Mutations in a nanobody designed against a bacterial CIA30 family protein

The target is a bacterial protein of the CIA30 family, possibly a single domain of it. The site consists of largely hydrophobic strands and neighbouring loops, and the binder is a 114-residue nanobody.

Target sequence: MGGVSRETVALATIDGRRCVRLTGEVSLENNGGFIQMALDLNREGLLDASAYNGLRLLVRGNGEEYNVHLRTPDTVRPWQSYRASFSAPDEWQEVRLPFAEFQPYRLDTPLDVSRLRRLGLVAIGRPFQADLCVAEVSLY

Starting binder: QVQLVETGGGLVQPGGSLRLSCTASGFGIIDLYMTWYRQAPGKQRELVAVINLVTDETNYTDSVRGRFTISRDNTKNMVYLQMNSLKPEDTAVYYCNVSGSKSWGQGTQVTVSS

Backbone model:
Amino acid sequence: MGGVSRETVALATIDGRRCVRLTGEVSLENNGGFIQMALDLNREGLLDASAYNGLRLLVRGNGEEYNVHLRTPDTVRPWQSYRASFSAPDEWQEVRLPFAEFQPYRLDTPLDVSRLRRLGLVAIGRPFQADLCVAEVSLY
Amino acid sequence: QVQLVETGGGLVQPGGSLRLSCTASGFGIIDLYMTWYRQAPGKQRELVAVINLVTDETNYTDSVRGRFTISRDNTKNMVYLQMNSLKPEDTAVYYCNVSGSKSWGQGTQVTVSS
């Protein structure tokens, strides 16, 4: 692991709840690292979430702030996404992120919730130790 | 809702093999991991194996480690449980589940007997 940041995405059970755990150090060396776990939003192609209001997460963290990055066919470059943030305390909690709170990053096209491709749970923007457990990701 | 379909069960002699298949369909829950559980008559449902759908990391309950293998196909449409060196105590209805979904399939019966 010689990159800008180092990450582990592993199965865990925390307080009796099974989850996927993202850990690692976020470093600004070599012009800004990030760590993430990336999820396909539909088993077969794009997800049409137009009947829903946003994303629901069941998470536990270390008190740090994390990002959700959404990608669609309109995010043609690796650095483009639609972004929202949340704080993850060191206890299990539900986080709801309305689609309306996602802001475009490096593109002008509004978020098309009928064509969601991927979701990233991302630790980025400053040096810190990431520790984020995700037990559920769903739509509301 | 997520819908789960298990197949591949059957009757087999001790020491035999079976391969179970699981398909998940529907929307509303995003796949983080998939699990196999089993439930023998009169017992609670117990964890058998889990696969991390982000990394393909796997884990197993001790009684099946080394005998069972969980895996998935490249398209993520199907998850498998390869069951080798089967024993009578493996007799159960086997269920798969996606990332904490409250929905359950019908399961598939595995019976190991001579």

All structures and binding outcomes here are computed predictions, not measurements. Numbering is sequential along each chain, rather than by an antibody scheme. Each candidate mutates the working design, meaning the best binder so far, and is compared with it.

1. G100N adds a polar side chain to a CDR3 glycine that has no steady contact with the target. After G100N, the binder is predicted to bind far more loosely. No reliable complex emerges, and contacts do not explain why. The loop may need glycine's flexibility.

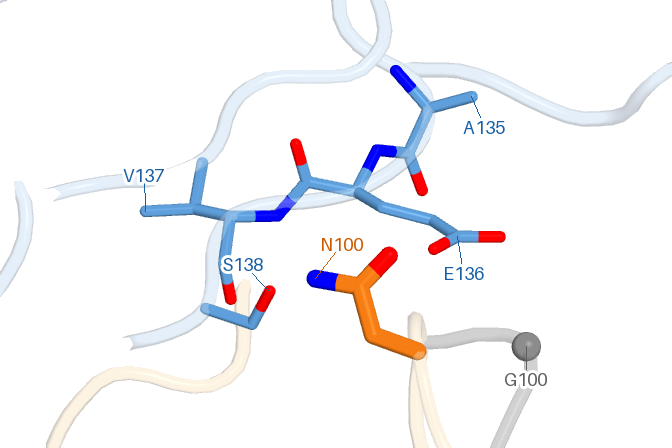
G100N laid onto the earlier pose near target A135–S138, with the old side chain gray, the new one orange and target residues blue. Only one of the repeated predictions is pictured each time, with dashes for its possible hydrogen bonds; a bond that most other predictions lack is treated as absent in the text.

2. G28S and Y33T both alter CDR1. G28 forms a backbone hydrogen bond with target L139, while Y33 lies against target R18 and hydrogen-bonds to its backbone. The predicted verdict is a large loss. The binding mode becomes uncertain, and either mutation could be responsible.

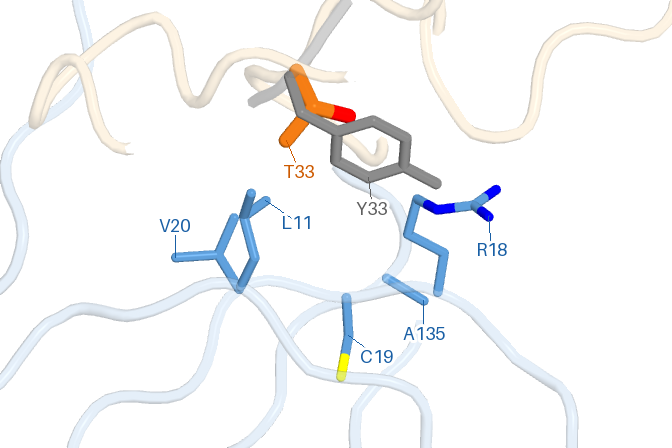
Y33T laid onto the earlier pose near target L11, R18 and C19.

3. G28M enlarges the same glycine beside target L139, and S99I replaces a CDR3 serine that grazes target A135 and E136. On this prediction, the pair would make binding much weaker. No dependable pose remains. Position 28 may lack room for a side chain, but neither candidate isolates that change.

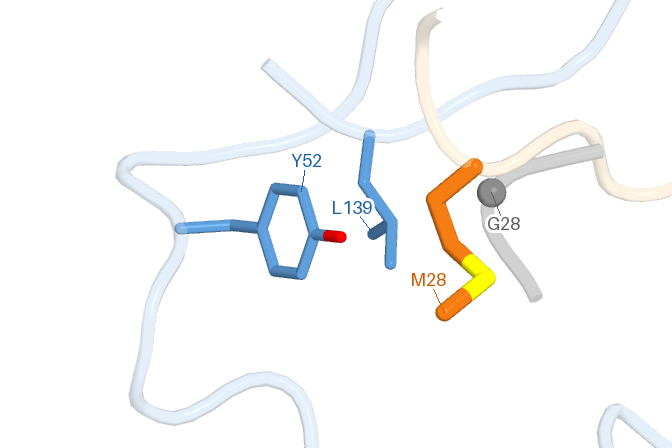
G28M with target Y52 and L139.

4. N52W replaces a CDR2 asparagine that touches target L11 and hydrogen-bonds to the backbone of target V9. In this binder, N52W sharply reduces predicted binding. The nanobody finds no clear placement, perhaps because an indole is too bulky against this strand.

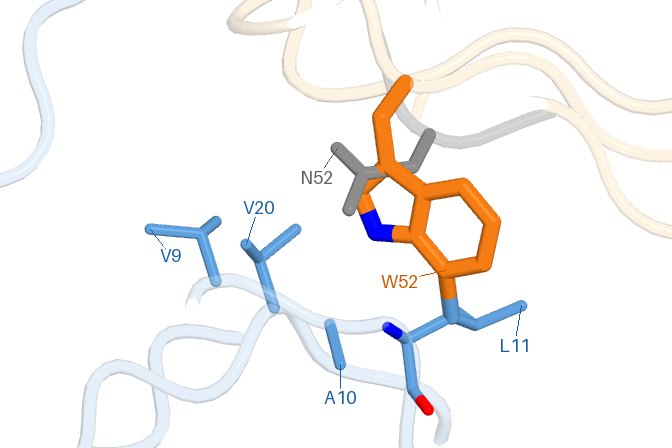
N52W with target V9, A10, L11 and V20.

5. Y33R exchanges the ring lying against target R18 for a positive side chain. The computed effect on binding, judged against the working design, is a large reduction. No convincing complex forms. Losing aromatic packing and placing like charges together are both plausible causes.

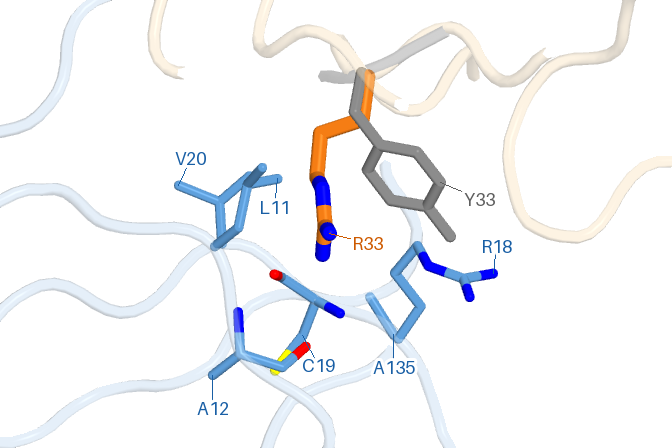
Y33R laid onto the earlier pose near target L11, R18 and C19.

6. Y33G removes that ring beside target R18, while V54Y enlarges a CDR2 valine resting on target V9. After both mutations, the binder is expected to bind far more loosely. Its position is unresolved. A cavity at 33 or crowding at 54 could account for this.

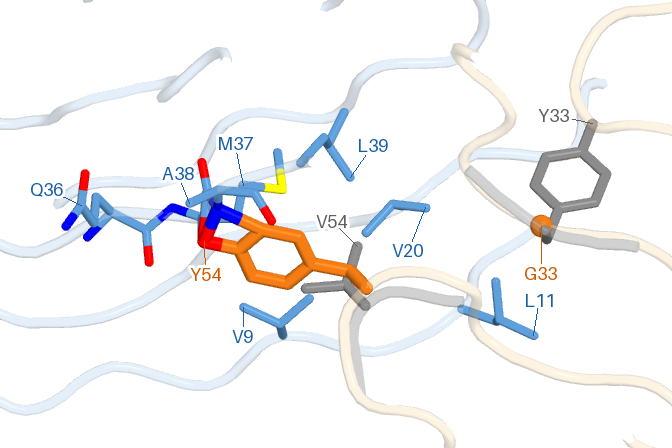
V54Y and Y33G with target V9, L11, V20 and M37.

7. G26W replaces a CDR1 glycine whose backbone hydrogen-bonds to target R43. The modelled result is a large loss. No trustworthy pose is obtained, possibly because tryptophan cannot adopt the glycine's backbone geometry.

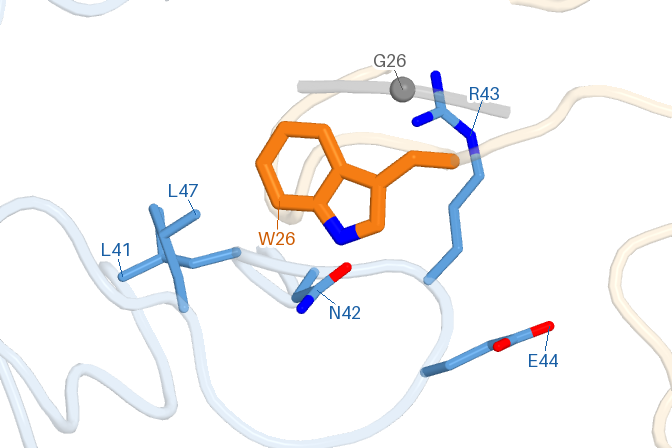
G26W laid onto the earlier pose near target L41–E44.

8. V54I and T55N change adjacent CDR2 residues that both rest on target V9. On this prediction, they would make binding stronger, and both enter the working design. I54 keeps target V9 and also reaches V20 and M37. N55 hydrogen-bonds to the V9 backbone, while binder N52 stops doing so. Fuller hydrophobic packing and a relocated hydrogen bond may both contribute, but their effects cannot be separated.

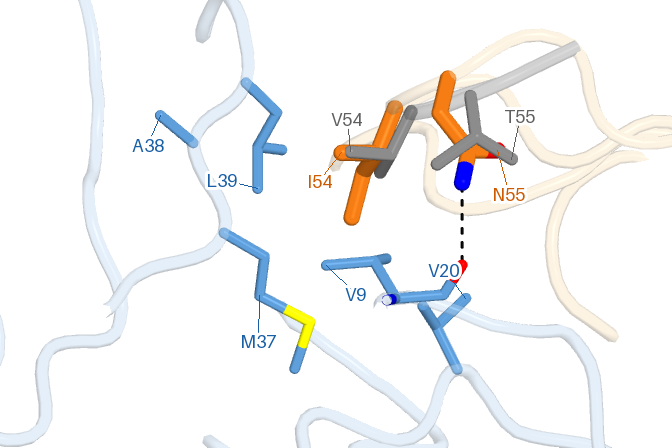
V54I and T55N with target V9, V20 and M37.

9. I54P puts proline in place of the isoleucine contacting target V9, V20 and M37. In this binder, I54P greatly reduces predicted binding. The complex is poorly defined. Proline probably covers less of the hydrophobic patch and may distort CDR2.

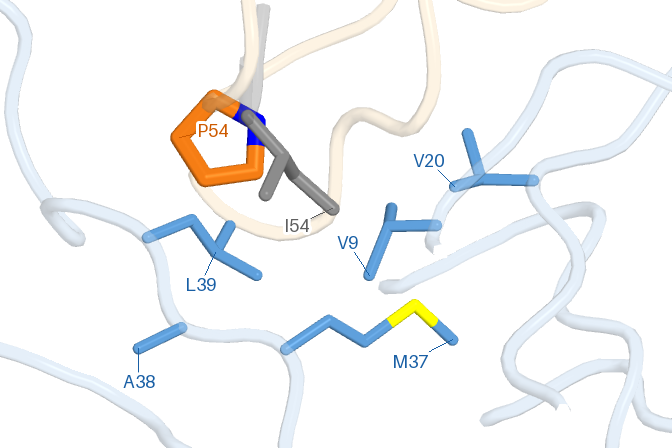
I54P laid onto the earlier pose near target V9, V20 and M37.

10. D31F replaces a CDR1 aspartate that forms a salt bridge with target R43. The predicted effect on binding is a large reduction. No reliable pose survives. The mutation removes a charge and adds a bulky ring, and this candidate alone cannot show which matters.

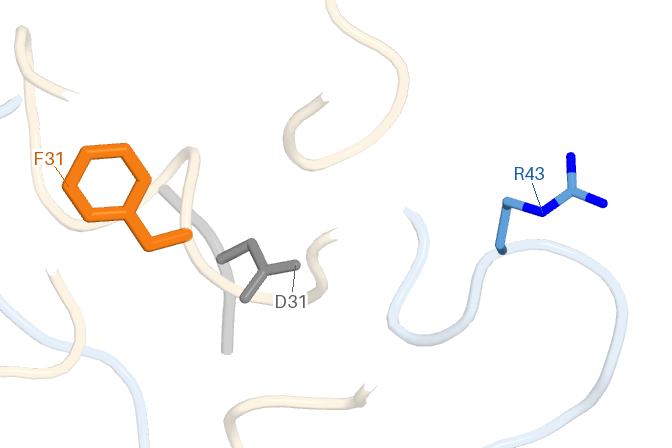
D31F with target R43.

11. Y33F removes the hydroxyl from a tyrosine that now lies against target L11 and R18. After Y33F, the binder is predicted to bind more tightly, and the mutation is kept. F33 retains both contacts and adds target C19, although binder L32 loses target L39. Together with the threonine, arginine and glycine variants, this suggests that the ring matters and the hydroxyl is dispensable.

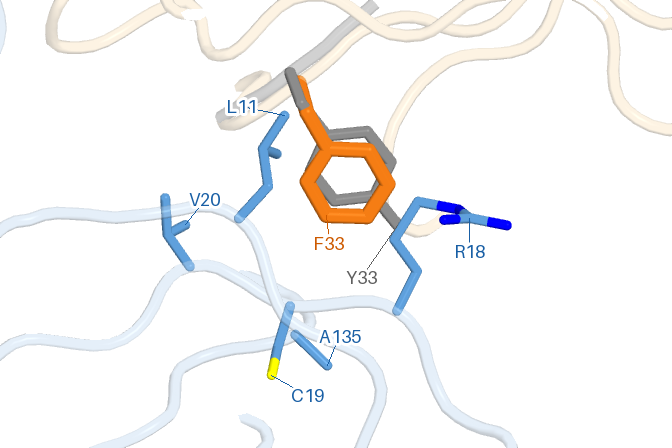
Y33F with target L11, R18 and C19.

12. N55F replaces the asparagine that hydrogen-bonds to the backbone of target V9. The computed verdict is a large loss. The binder has no settled placement. Phenylalanine cannot supply that side-chain bond, but the earlier threonine was tolerated without it, so bulk probably contributes.

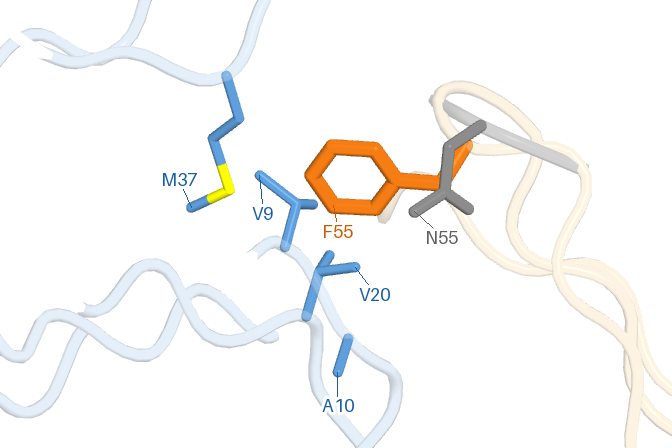
N55F laid onto the earlier pose near target V9, A10, V20 and M37.

13. S99Y enlarges the CDR3 serine that brushes target A135. On this prediction, S99Y would make binding much weaker. No credible complex results. The serine's slight contact explains little, though the earlier pair containing S99I is also consistent with limited room here.

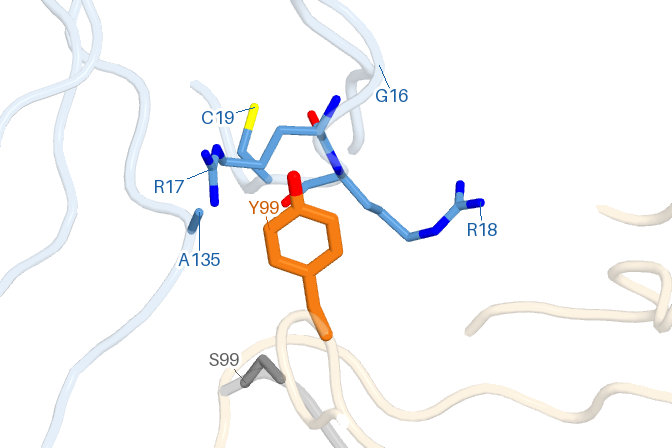
S99Y laid onto the earlier pose near target R17, R18 and A135.

14. D31P replaces the CDR1 aspartate, which in the current working design only grazes target L39 and no longer pairs with R43. In this binder, D31P boosts predicted binding and is carried forward. P31 also just grazes L39, but neighbouring binder I30 gains target L139. Proline may hold CDR1 in a favorable shape. The charge appears unnecessary at this stage, so bulk may have been part of the problem with D31F.

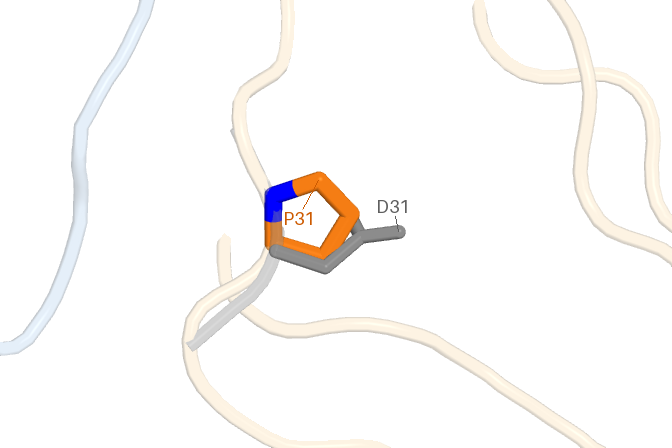
D31P, with no target residue close enough to be drawn.

15. I30L and I54E change CDR1 and CDR2 together. I30 contacts target L41, V137 and L139 and shares a backbone hydrogen bond with V137, while I54 covers target V9, V20 and M37. The modelled effect on binding is a large reduction. L30 keeps the hydrogen bond but trades L139 for L39. E54 keeps M37 and gains A38, but leaves V9 and V20. Binder F33 picks up target V20, whereas binder L32 loses target E136, and binder L47 and V50 lose target R18. A charge on the hydrophobic patch is a plausible cause, although I30L may share responsibility.

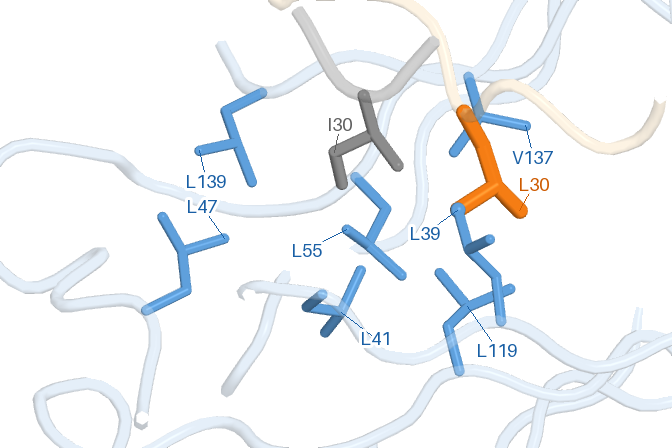
I30L with target L39, L41, V137 and L139.

16. N52L makes a nonpolar residue of the CDR2 asparagine, which now only rests on target L11. After N52L, the binder is expected to bind more loosely. L52 adds target A10 and V20, but binder I54 loses V9, and binder E57 loses both its packing and its hydrogen bond with L11. Leucine seems to gain contacts by displacing its neighbours, consistent with the crowding suspected for tryptophan.

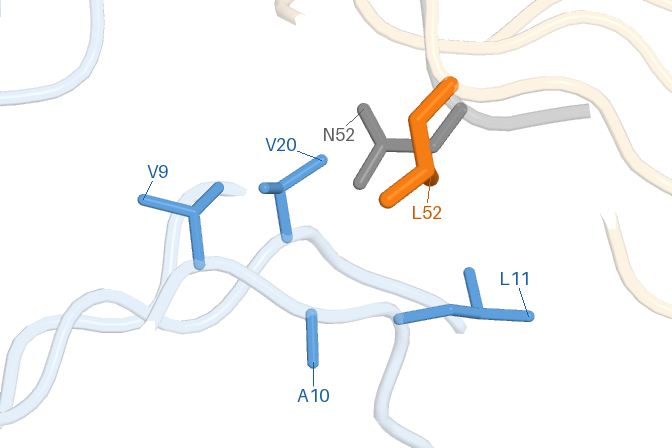
N52L with target V9, A10, L11 and V20.

The best design overall is candidate 14, which carries D31P, Y33F, V54I and T55N. It is predicted to bind far better than the starting binder, with a confidently modelled interface.

Final binder: QVQLVETGGGLVQPGGSLRLSCTASGFGIIPLFMTWYRQAPGKQRELVAVINLINDETNYTDSVRGRFTISRDNTKNMVYLQMNSLKPEDTAVYYCNVSGSKSWGQGTQVTVSS

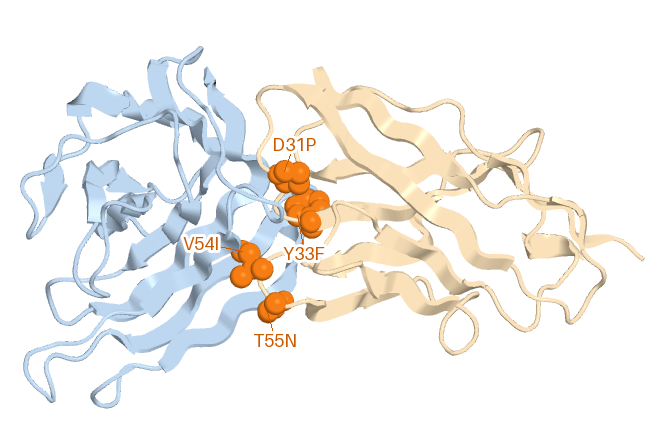
The final complex, with the target pale blue, the binder pale orange and side chains that differ from the start as orange spheres.

For this target, the predictions favor close-fitting hydrophobic side chains supported by hydrogen bonds to the target's backbone. In CDR1, binder G28 and I30 bond to target L139 and V137. Aliphatic I30 and L32 together cover target V20, L41, V134, V137 and L139, with proline favored between them. Position 33 suits a plain aromatic ring against target L11, R18 and C19.

In CDR2, the predictions favor a branched hydrophobic residue at 54 over target V9, V20 and M37, flanked by small polar residues at 52 and 55. Binder N55 and E57 bond to the backbones of target V9 and L11. Binder L47 and V50 also pack against target R18, and binder K102 forms a salt bridge with target E136.

The same predictions argue against replacing binder G26 or G100, adding large rings at 31, 52, 55 or 99, or placing arginine at 33 or proline at 54. Side chains at 28 and a charge at 54 are also suspect, though they were tested only alongside other mutations.